The binder covers a mostly helical patch on the bacterial ribosome-associated translation inhibitor RaiA, where acidic and basic side chains sit beside a few aromatic ones and a short stretch of loop. All structures and binding effects here are computed, and none has been measured.

Target: MEIKIHSAVSINKGFEEYIKDKFDRLKKFLFDEGGAEFHIKKEGSVYISEIKIHSKSHNIFIKEEDNDINKSVEKLFDRAKEQTRKMHDKVVARNKI

Starting antibody Fv: VH: EVQLQQSGVELVRAGSSVKMSCKASGYTFTDYRMNWVKQRPGQGLEWIGYNRPFLGDTTYNEKFKGKTTLTVDKSSNTAYMQLRSLTSEDSAVYFCARAAPGYDGIYLDYWGQGTTLTVSS VL: DIQMTQIPSSLSASLGDRVSISCRASQDIEKNLNWYQQKPDGTIKLLIYFASNLYSGVPSRFSGSGSGTDYSLTISNLEQEDIATYFCQQVLDTPYTFGGGTKLEIK

In silico complex, binder last:
Amino acid sequence: MEIKIHSAVSINKGFEEYIKDKFDRLKKFLFDEGGAEFHIKKEGSVYISEIKIHSKSHNIFIKEEDNDINKSVEKLFDRAKEQTRKMHDKVVARNKI
Amino acid sequence: EVQLQQSGVELVRAGSSVKMSCKASGYTFTDYRMNWVKQRPGQGLEWIGYNRPFLGDTTYNEKFKGKTTLTVDKSSNTAYMQLRSLTSEDSAVYFCARAAPGYDGIYLDYWGQGTTLTVSS
Amino acid sequence: DIQMTQIPSSLSASLGDRVSISCRASQDIEKNLNWYQQKPDGTIKLLIYFASNLYSGVPSRFSGSGSGTDYSLTISNLEQEDIATYFCQQVLDTPYTFGGGTKLEIK
Repeated sequence: MEIKIHSAVSINKGFEEYIKDKFDRLKKFLFDEGGAEFHIKKEGSVYISEIKIHSKSHNIFIKEEDNDINKSVEKLFDRAKEQTRKMHDKVVARNKI
Repeated sequence: EVQLQQSGVELVRAGSSVKMSCKASGYTFTDYRMNWVKQRPGQGLEWIGYNRPFLGDTTYNEKFKGKTTLTVDKSSNTAYMQLRSLTSEDSAVYFCARAAPGYDGIYLDYWGQGTTLTVSS
Repeated sequence: DIQMTQIPSSLSASLGDRVSISCRASQDIEKNLNWYQQKPDGTIKLLIYFASNLYSGVPSRFSGSGSGTDYSLTISNLEQEDIATYFCQQVLDTPYTFGGGTKLEIK
């Protein structure tokens, strides 16, 4: 399961590795299927980050923004972690019944 | 205060193995990659590889893949490097160094003090 | 593997001088270049990351520049504590290779 990175701003290898590391951490709570897409753009002074995670059992879309690119991405992945954890727990609980 | 405390000087025979440690403190161990770097006397630096402690995986420089094993113990915040089939070419100072992946780059911002390995015949 | 060529291999200068160290990559590394200082006691510290960003706590007399394949570290107003060996490192692709080093001495 890989993440596709789409950027409307200039990005470097460190940024790509940062996003991949963040997504790889989410894989603990994802079943090993489907895909994810990350988008980053700047509108005025604001960095808008988005992630879509799609699979048979998951459909998650999160959008965040901040004037600081780091904070935009951090807020995005914090929410993604919370939602993937909740979805994982629901699937696990459903399968036990 | 971020600190990387490496294990002490090693004097070992050729053909044997050695395992050295790098104990991290002052930061969240699983948030940073742990790199290892070799420096032979009077020579430059060679990058060996890194672990991702959160994931437990490793990326090696192909030159070192048959020579080294990089591991981590999350419960003790310690990274380990094992060298095997030791030769005189393995005599060097070995550093651990942490790296944050970040939007502004990849860099080794804190380094251990180094572990000196001397391989004797 | 990306090769890093660092020149000069050694450098002797006077206190207060301005010196520059060159680092050339075998391919475009897109500013994915770091500079490190190794003191005579063997301790290593980060100076510059992403070609030109000064790491926190590093004196402003250190500066980095460059793009593509060609990069430099400049030390203005040389001080006694700057006696060290300096290394560049590319971090575009693994293995994250270093330059051969530049040993700086003060006359």

Numbering is sequential along each chain. Binder residues carry HC or LC for the heavy or light chain, and unprefixed residues are the target's. Each mutant is made from the parent, meaning the best design so far.

The first mutant changes LC phenylalanine 50 to glutamate in CDR-L2, where the ring rests against Asn12 in the target's loop. It looks like a better predicted binder than the parent and takes its place. The glutamate hydrogen-bonds to Asn12, although LC Leu92 loses its packing against Lys13. An asparagine amide probably prefers a polar partner to a bare ring.

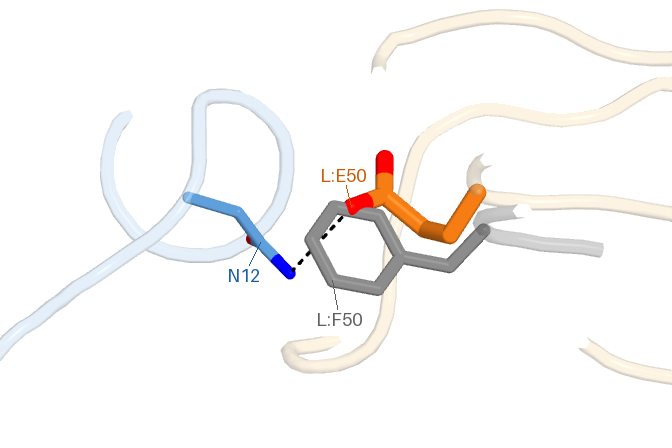
LC phenylalanine 50 to glutamate beside Asn12, with the old side chain gray, the new one orange and the target blue. Here and below, any dashes link polar atoms that lie close in one sampled model; the text counts only contacts that most of the models share.

Next, HC arginine 52 to lysine comes with HC isoleucine 106 to leucine. The arginine forms salt bridges with Asp21 and Asp24, and the isoleucine lies against Lys13, Gly14 and Glu17. The pair is likely a setback and is dropped. Lysine keeps the salt bridges, but leucine only grazes Gly14, and new contacts elsewhere don't make up the difference. The altered branching may fit the helix poorly, though neither edit is tested alone.

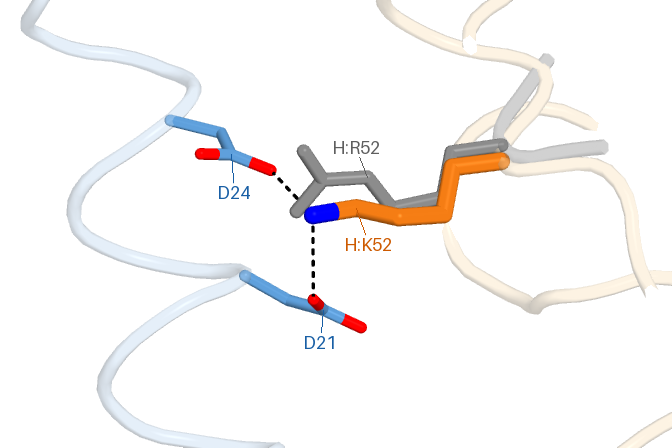
HC arginine 52 to lysine, with Asp21 and Asp24.

HC aspartate 31 to glutamate lengthens the CDR-H1 acid that pairs with Arg25. On a quick pass, it seems binding-neutral in the prediction, so the parent stays. The salt bridge persists, presumably because the flexible arginine accommodates either length.

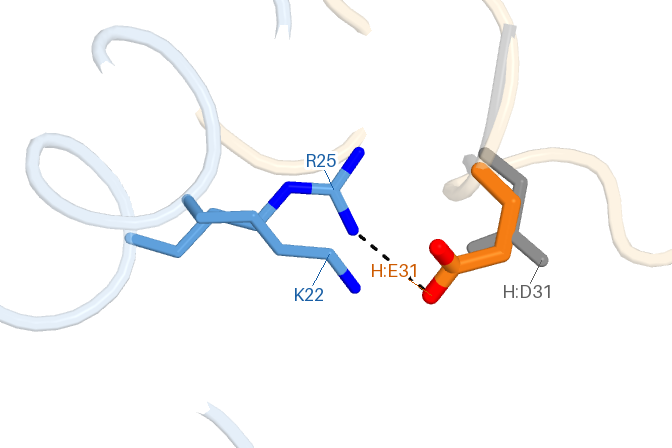
HC aspartate 31 to glutamate, with Lys22 and Arg25.

In CDR-H3, HC proline 101 to histidine replaces a residue that just brushes Gly14, Tyr18 and Asp21. This mutant is expected to bind less tightly than the parent and is set aside. Histidine packs against Glu17 and Tyr18 and hydrogen-bonds to the target backbone, but HC Arg33 loses its salt bridge to Glu17. Fitting a polar ring here may cost more than its new contacts return.

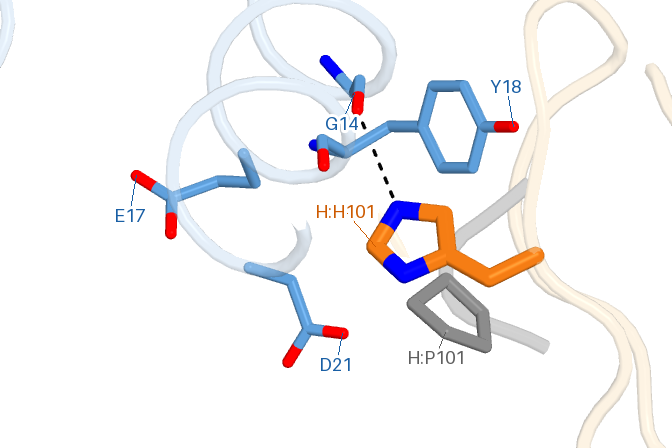
HC proline 101 to histidine, with Gly14, Glu17, Tyr18 and Asp21.

HC aspartate 31 to serine and HC phenylalanine 54 to isoleucine both alter partners of Arg25, one ionic and one aromatic. As for binding, it is predicted to be far looser, and both edits are discarded. The complex cannot be placed with confidence, so there are no new contacts to read. Removing the charge and the ring together may leave Arg25 poorly held, but the blame can't be divided.

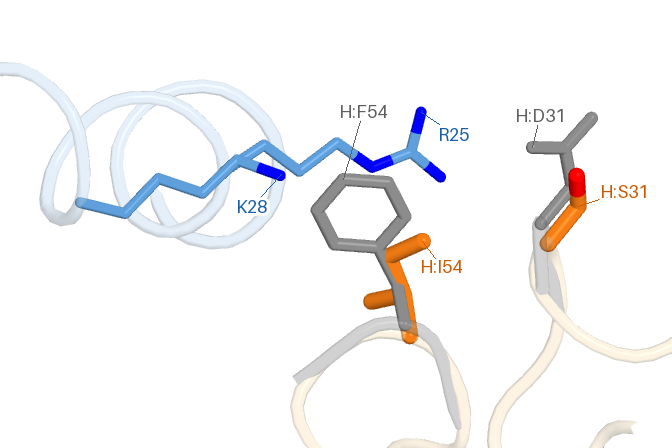
HC aspartate 31 to serine and HC phenylalanine 54 to isoleucine, with Arg25 and Lys28.

HC proline 101 to leucine revisits the light contact with Gly14, Tyr18 and Asp21. As modelled, the mutant looks like a better binder, and it becomes the parent. Leucine packs against Glu17 and Tyr18, while nearby HC Tyr103 settles against Ile69, hydrogen-bonds to the Ser10 backbone and trades its packing on Asn70 for a hydrogen bond from its own backbone. Unlike histidine, leucine fills this space with the HC Arg33 salt bridges intact, which may explain the difference.

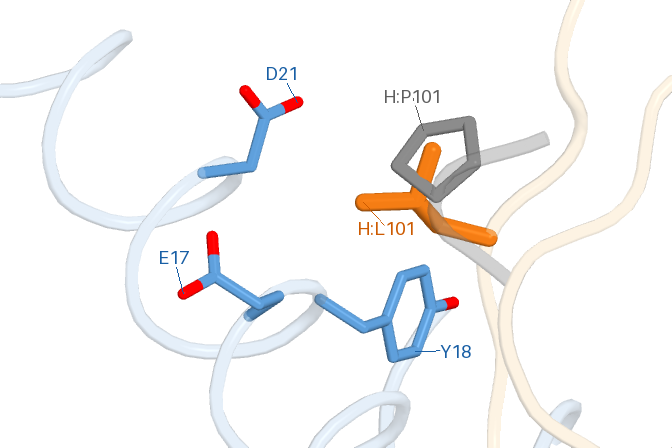
HC proline 101 to leucine, with Glu17, Tyr18 and Asp21.

The next mutant combines HC aspartate 104 to glutamate, HC tyrosine 107 to arginine and LC aspartate 93 to tyrosine. Neither HC residue has a lasting target contact, and the LC aspartate forms a salt bridge with Lys13. The set is likely an improvement, and all three edits carry forward. HC Glu104 now hydrogen-bonds to Asn70, LC Tyr93 lies against Lys13, and HC Arg107 makes no consistent contact. The longer acid's reach is a plausible contributor, but this mutant doesn't isolate it.

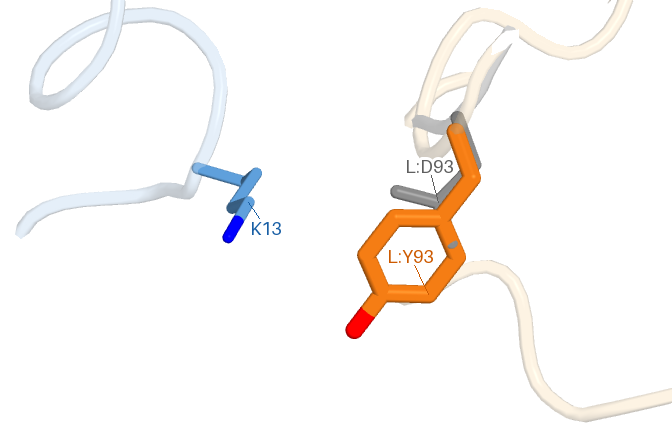
LC aspartate 93 to tyrosine, with Lys13.

HC phenylalanine 54 to methionine swaps the CDR-H2 ring on Arg25 for a flexible chain. At a glance, predicted binding seems unchanged, and phenylalanine stays. Methionine covers Arg25 too, suggesting that this contact needs nonpolar surface but not necessarily a ring.

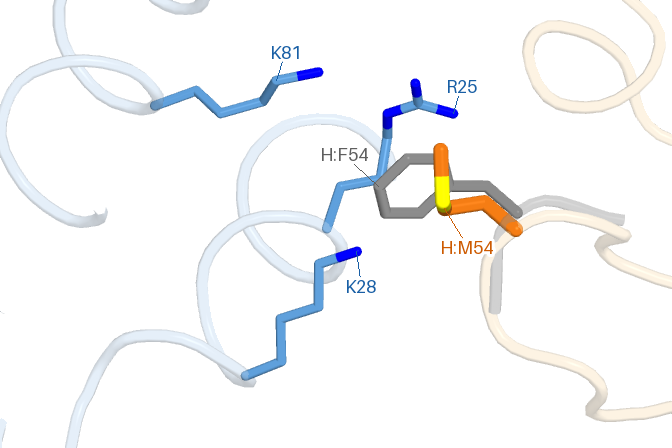
HC phenylalanine 54 to methionine, with Arg25, Lys28 and Lys81.

LC leucine 92 to phenylalanine enlarges a CDR-L3 residue that leans on Lys13 in the current parent. By the prediction, it should bind about as well as the parent, and it isn't adopted. The ring meets the same lysine, so the extra bulk apparently adds nothing.

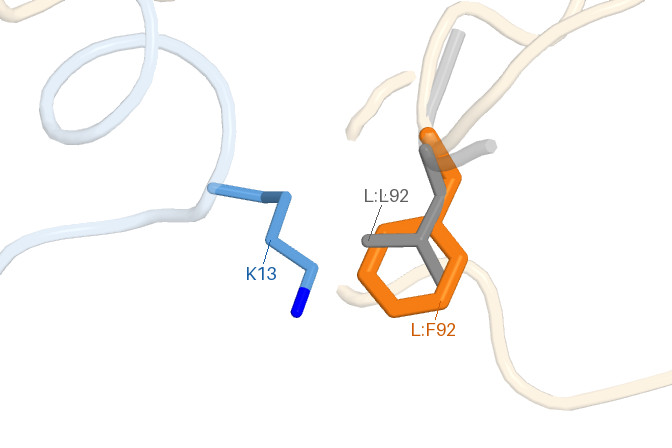
LC leucine 92 to phenylalanine, with Lys13.

HC aspartate 31 to glutamate returns, now with HC arginine 33 to histidine. The aspartate pairs with Arg25, and the arginine with Glu17 and Asp21. In computed binding, the mutant is much like the parent, which is retained. Glutamate holds Arg25, while histidine hydrogen-bonds to Asp21 in place of the salt bridges. Those bridges therefore seem replaceable, and losing the one to Glu17 may not fully explain the earlier result for HC His101.

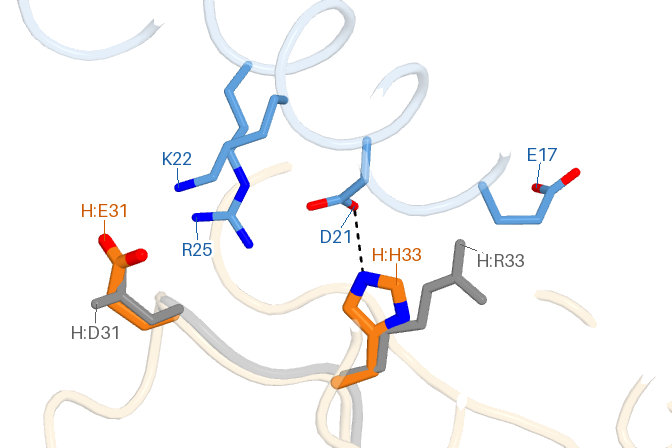
HC aspartate 31 to glutamate and HC arginine 33 to histidine, with Glu17, Asp21, Lys22 and Arg25.

LC asparagine 32 to phenylalanine puts a ring where CDR-L1 skims Asn12 and Gly14. This looks like a worse predicted binder, so asparagine stays. The ring packs against both residues, but LC Glu50 loses its hydrogen bond to Asn12 and HC Leu101 shifts from Glu17 to Asp21. The added bulk probably disturbs a useful polar arrangement.

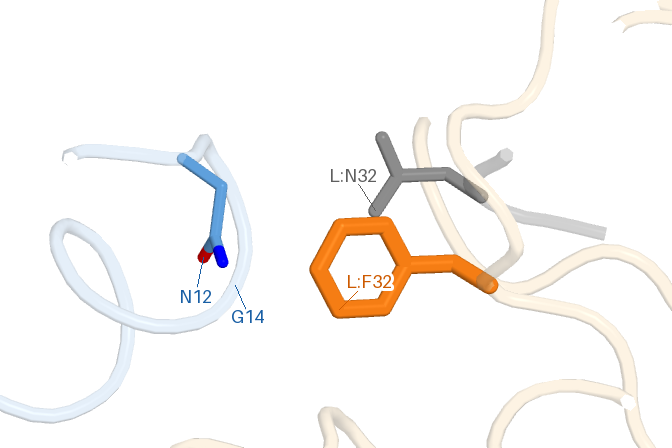
LC asparagine 32 to phenylalanine, with Asn12 and Gly14.

HC glycine 102 to asparagine is paired with HC tyrosine 103 to phenylalanine. The glycine lightly touches Gly14, Phe15, Tyr18 and Asn70. The tyrosine nestles among Ile11, Phe15 and Ile69 and hydrogen-bonds to the Ser10 backbone and to Asn70. The pair is likely a setback and isn't kept. Asparagine presses against Tyr18 and Asn70, and phenylalanine loses the Ser10 and Ile11 contacts. Either crowding where the glycine was or the missing hydroxyl could be responsible.

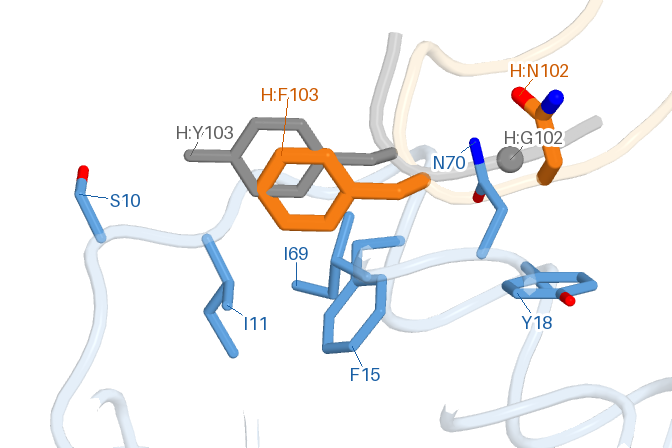
HC glycine 102 to asparagine and HC tyrosine 103 to phenylalanine, with Ser10, Ile11, Phe15, Tyr18, Ile69 and Asn70.

HC alanine 99 to isoleucine comes with LC leucine 92 to glycine. The alanine has no persistent target contact, and the leucine rests on Lys13. A quick read of the prediction says this helps binding, and the mutant becomes the parent. Isoleucine stays off the target and glycine hardly reaches Lys13, but HC Gly102 gains backbone-to-backbone hydrogen bonds with Gly14 and Phe15, and HC Leu101 adds packing against Asp21. The effect seems indirect, with one or both edits letting CDR-H3 sit closer to the helix.

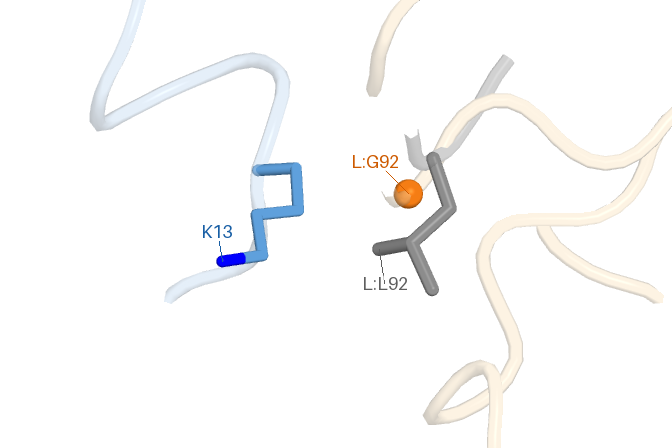
LC leucine 92 to glycine, with Lys13.

LC tyrosine 93 to phenylalanine takes the hydroxyl off a ring lying against Lys13. The mutant is expected to bind about as well as the parent, so tyrosine remains. Phenylalanine makes the same contact, which suggests the hydroxyl does little.

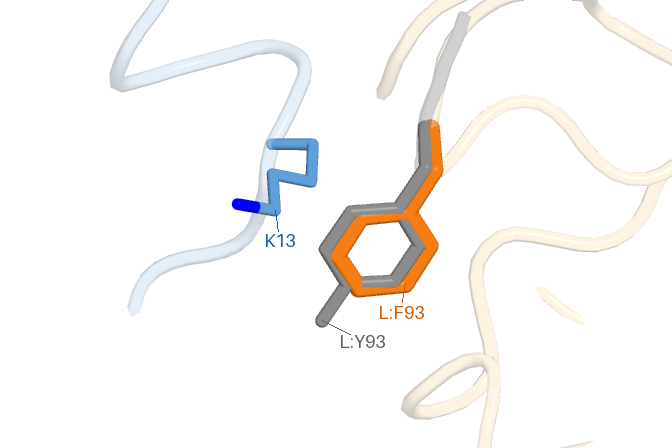
LC tyrosine 93 to phenylalanine, with Lys13.

HC leucine 101 to glutamate is combined with HC tyrosine 103 to histidine. The leucine sits against Glu17, Tyr18 and Asp21, while the tyrosine covers Phe15 and Ile69 and hydrogen-bonds with Ser10, Asn12 and Asn70. Here the modelled binding is far looser, and the parent stands. No reliable pose emerges, so any explanation rests on the parent's structure. Glutamate would face acidic neighbours and histidine would offer less nonpolar surface, and either could matter.

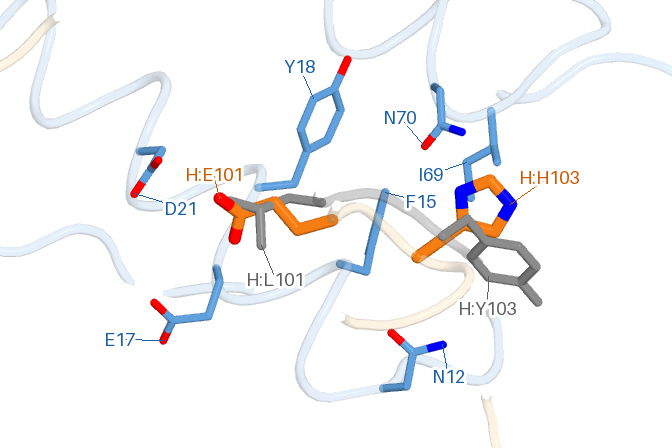
HC leucine 101 to glutamate and HC tyrosine 103 to histidine laid onto the parent's pose, with Asn12, Phe15, Glu17, Tyr18, Asp21, Ile69 and Asn70.

LC tyrosine 93 to aspartate replaces the ring on Lys13 with the original acid. It looks like neither a better nor a worse predicted binder, and tyrosine is kept. The aspartate doesn't regain a stable salt bridge, and LC Asn32 also stops packing against Lys13. This tolerance hints that the earlier triple mutant owes more to its HC edits, though the background has since changed.

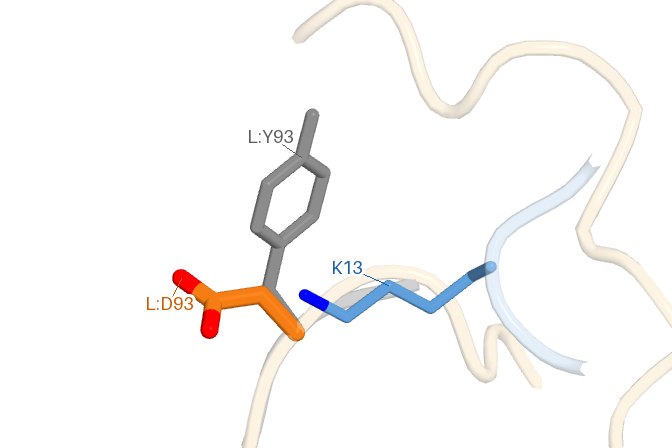
LC tyrosine 93 to aspartate, with Lys13.

HC tyrosine 32 to histidine alters a CDR-H1 residue in glancing contact with Arg25. It is likely a wash and isn't carried forward. Histidine makes no lasting target contact, and there is probably little to lose at this position.

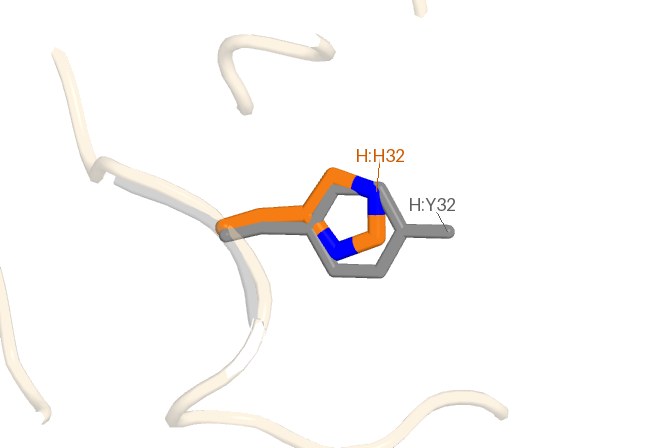
HC tyrosine 32 to histidine, with no target residue close enough to draw.

The best design overall is the parent that arises from HC alanine 99 to isoleucine and LC leucine 92 to glycine. It also carries HC Leu101, HC Glu104, HC Arg107, LC Glu50 and LC Tyr93. It is predicted to be a far better binder than the start, with a confidently modelled interface.

Final design: VH: EVQLQQSGVELVRAGSSVKMSCKASGYTFTDYRMNWVKQRPGQGLEWIGYNRPFLGDTTYNEKFKGKTTLTVDKSSNTAYMQLRSLTSEDSAVYFCARIALGYEGIRLDYWGQGTTLTVSS VL: DIQMTQIPSSLSASLGDRVSISCRASQDIEKNLNWYQQKPDGTIKLLIYEASNLYSGVPSRFSGSGSGTDYSLTISNLEQEDIATYFCQQVGYTPYTFGGGTKLEIK

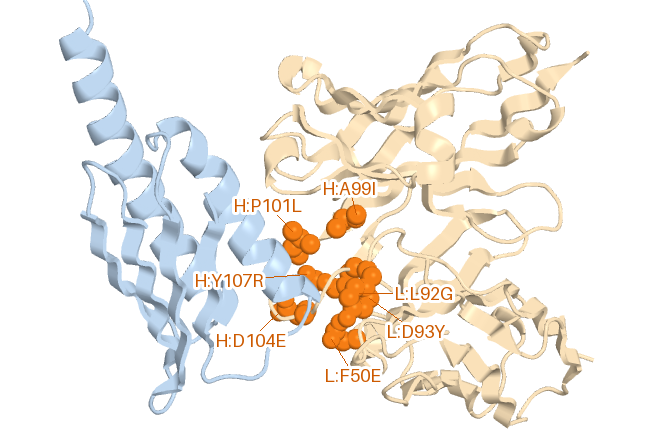
The whole final complex, with the target pale blue, the binder pale orange and side chains that differ from the start as orange spheres.

For this face of RaiA, the predictions favor a close-fitting CDR-H3. That means leucine at HC 101 against Glu17, Tyr18 and Asp21, glycine at HC 102 against the helix backbone, and tyrosine at HC 103 over Phe15 and Ile69. Glutamate at HC 104 reaches Asn70, and isoleucine at HC 106 covers Lys13 and Gly14. Of these, only HC 101 is tested on its own.

Around that core, they favor polar residues at LC 50 and LC 32 near Asn12, arginine at HC 52 facing Asp21 and Asp24, and an acid at HC 31 with phenylalanine or methionine at HC 54 to hold Arg25. HC 32, HC 33, LC 92 and LC 93 tolerate the substitutions tried. The predictions argue against histidine at HC 101, a bulky ring at LC 32 and, most strongly, removing both the acid and the ring beside Arg25 or making HC 101 and HC 103 more polar together.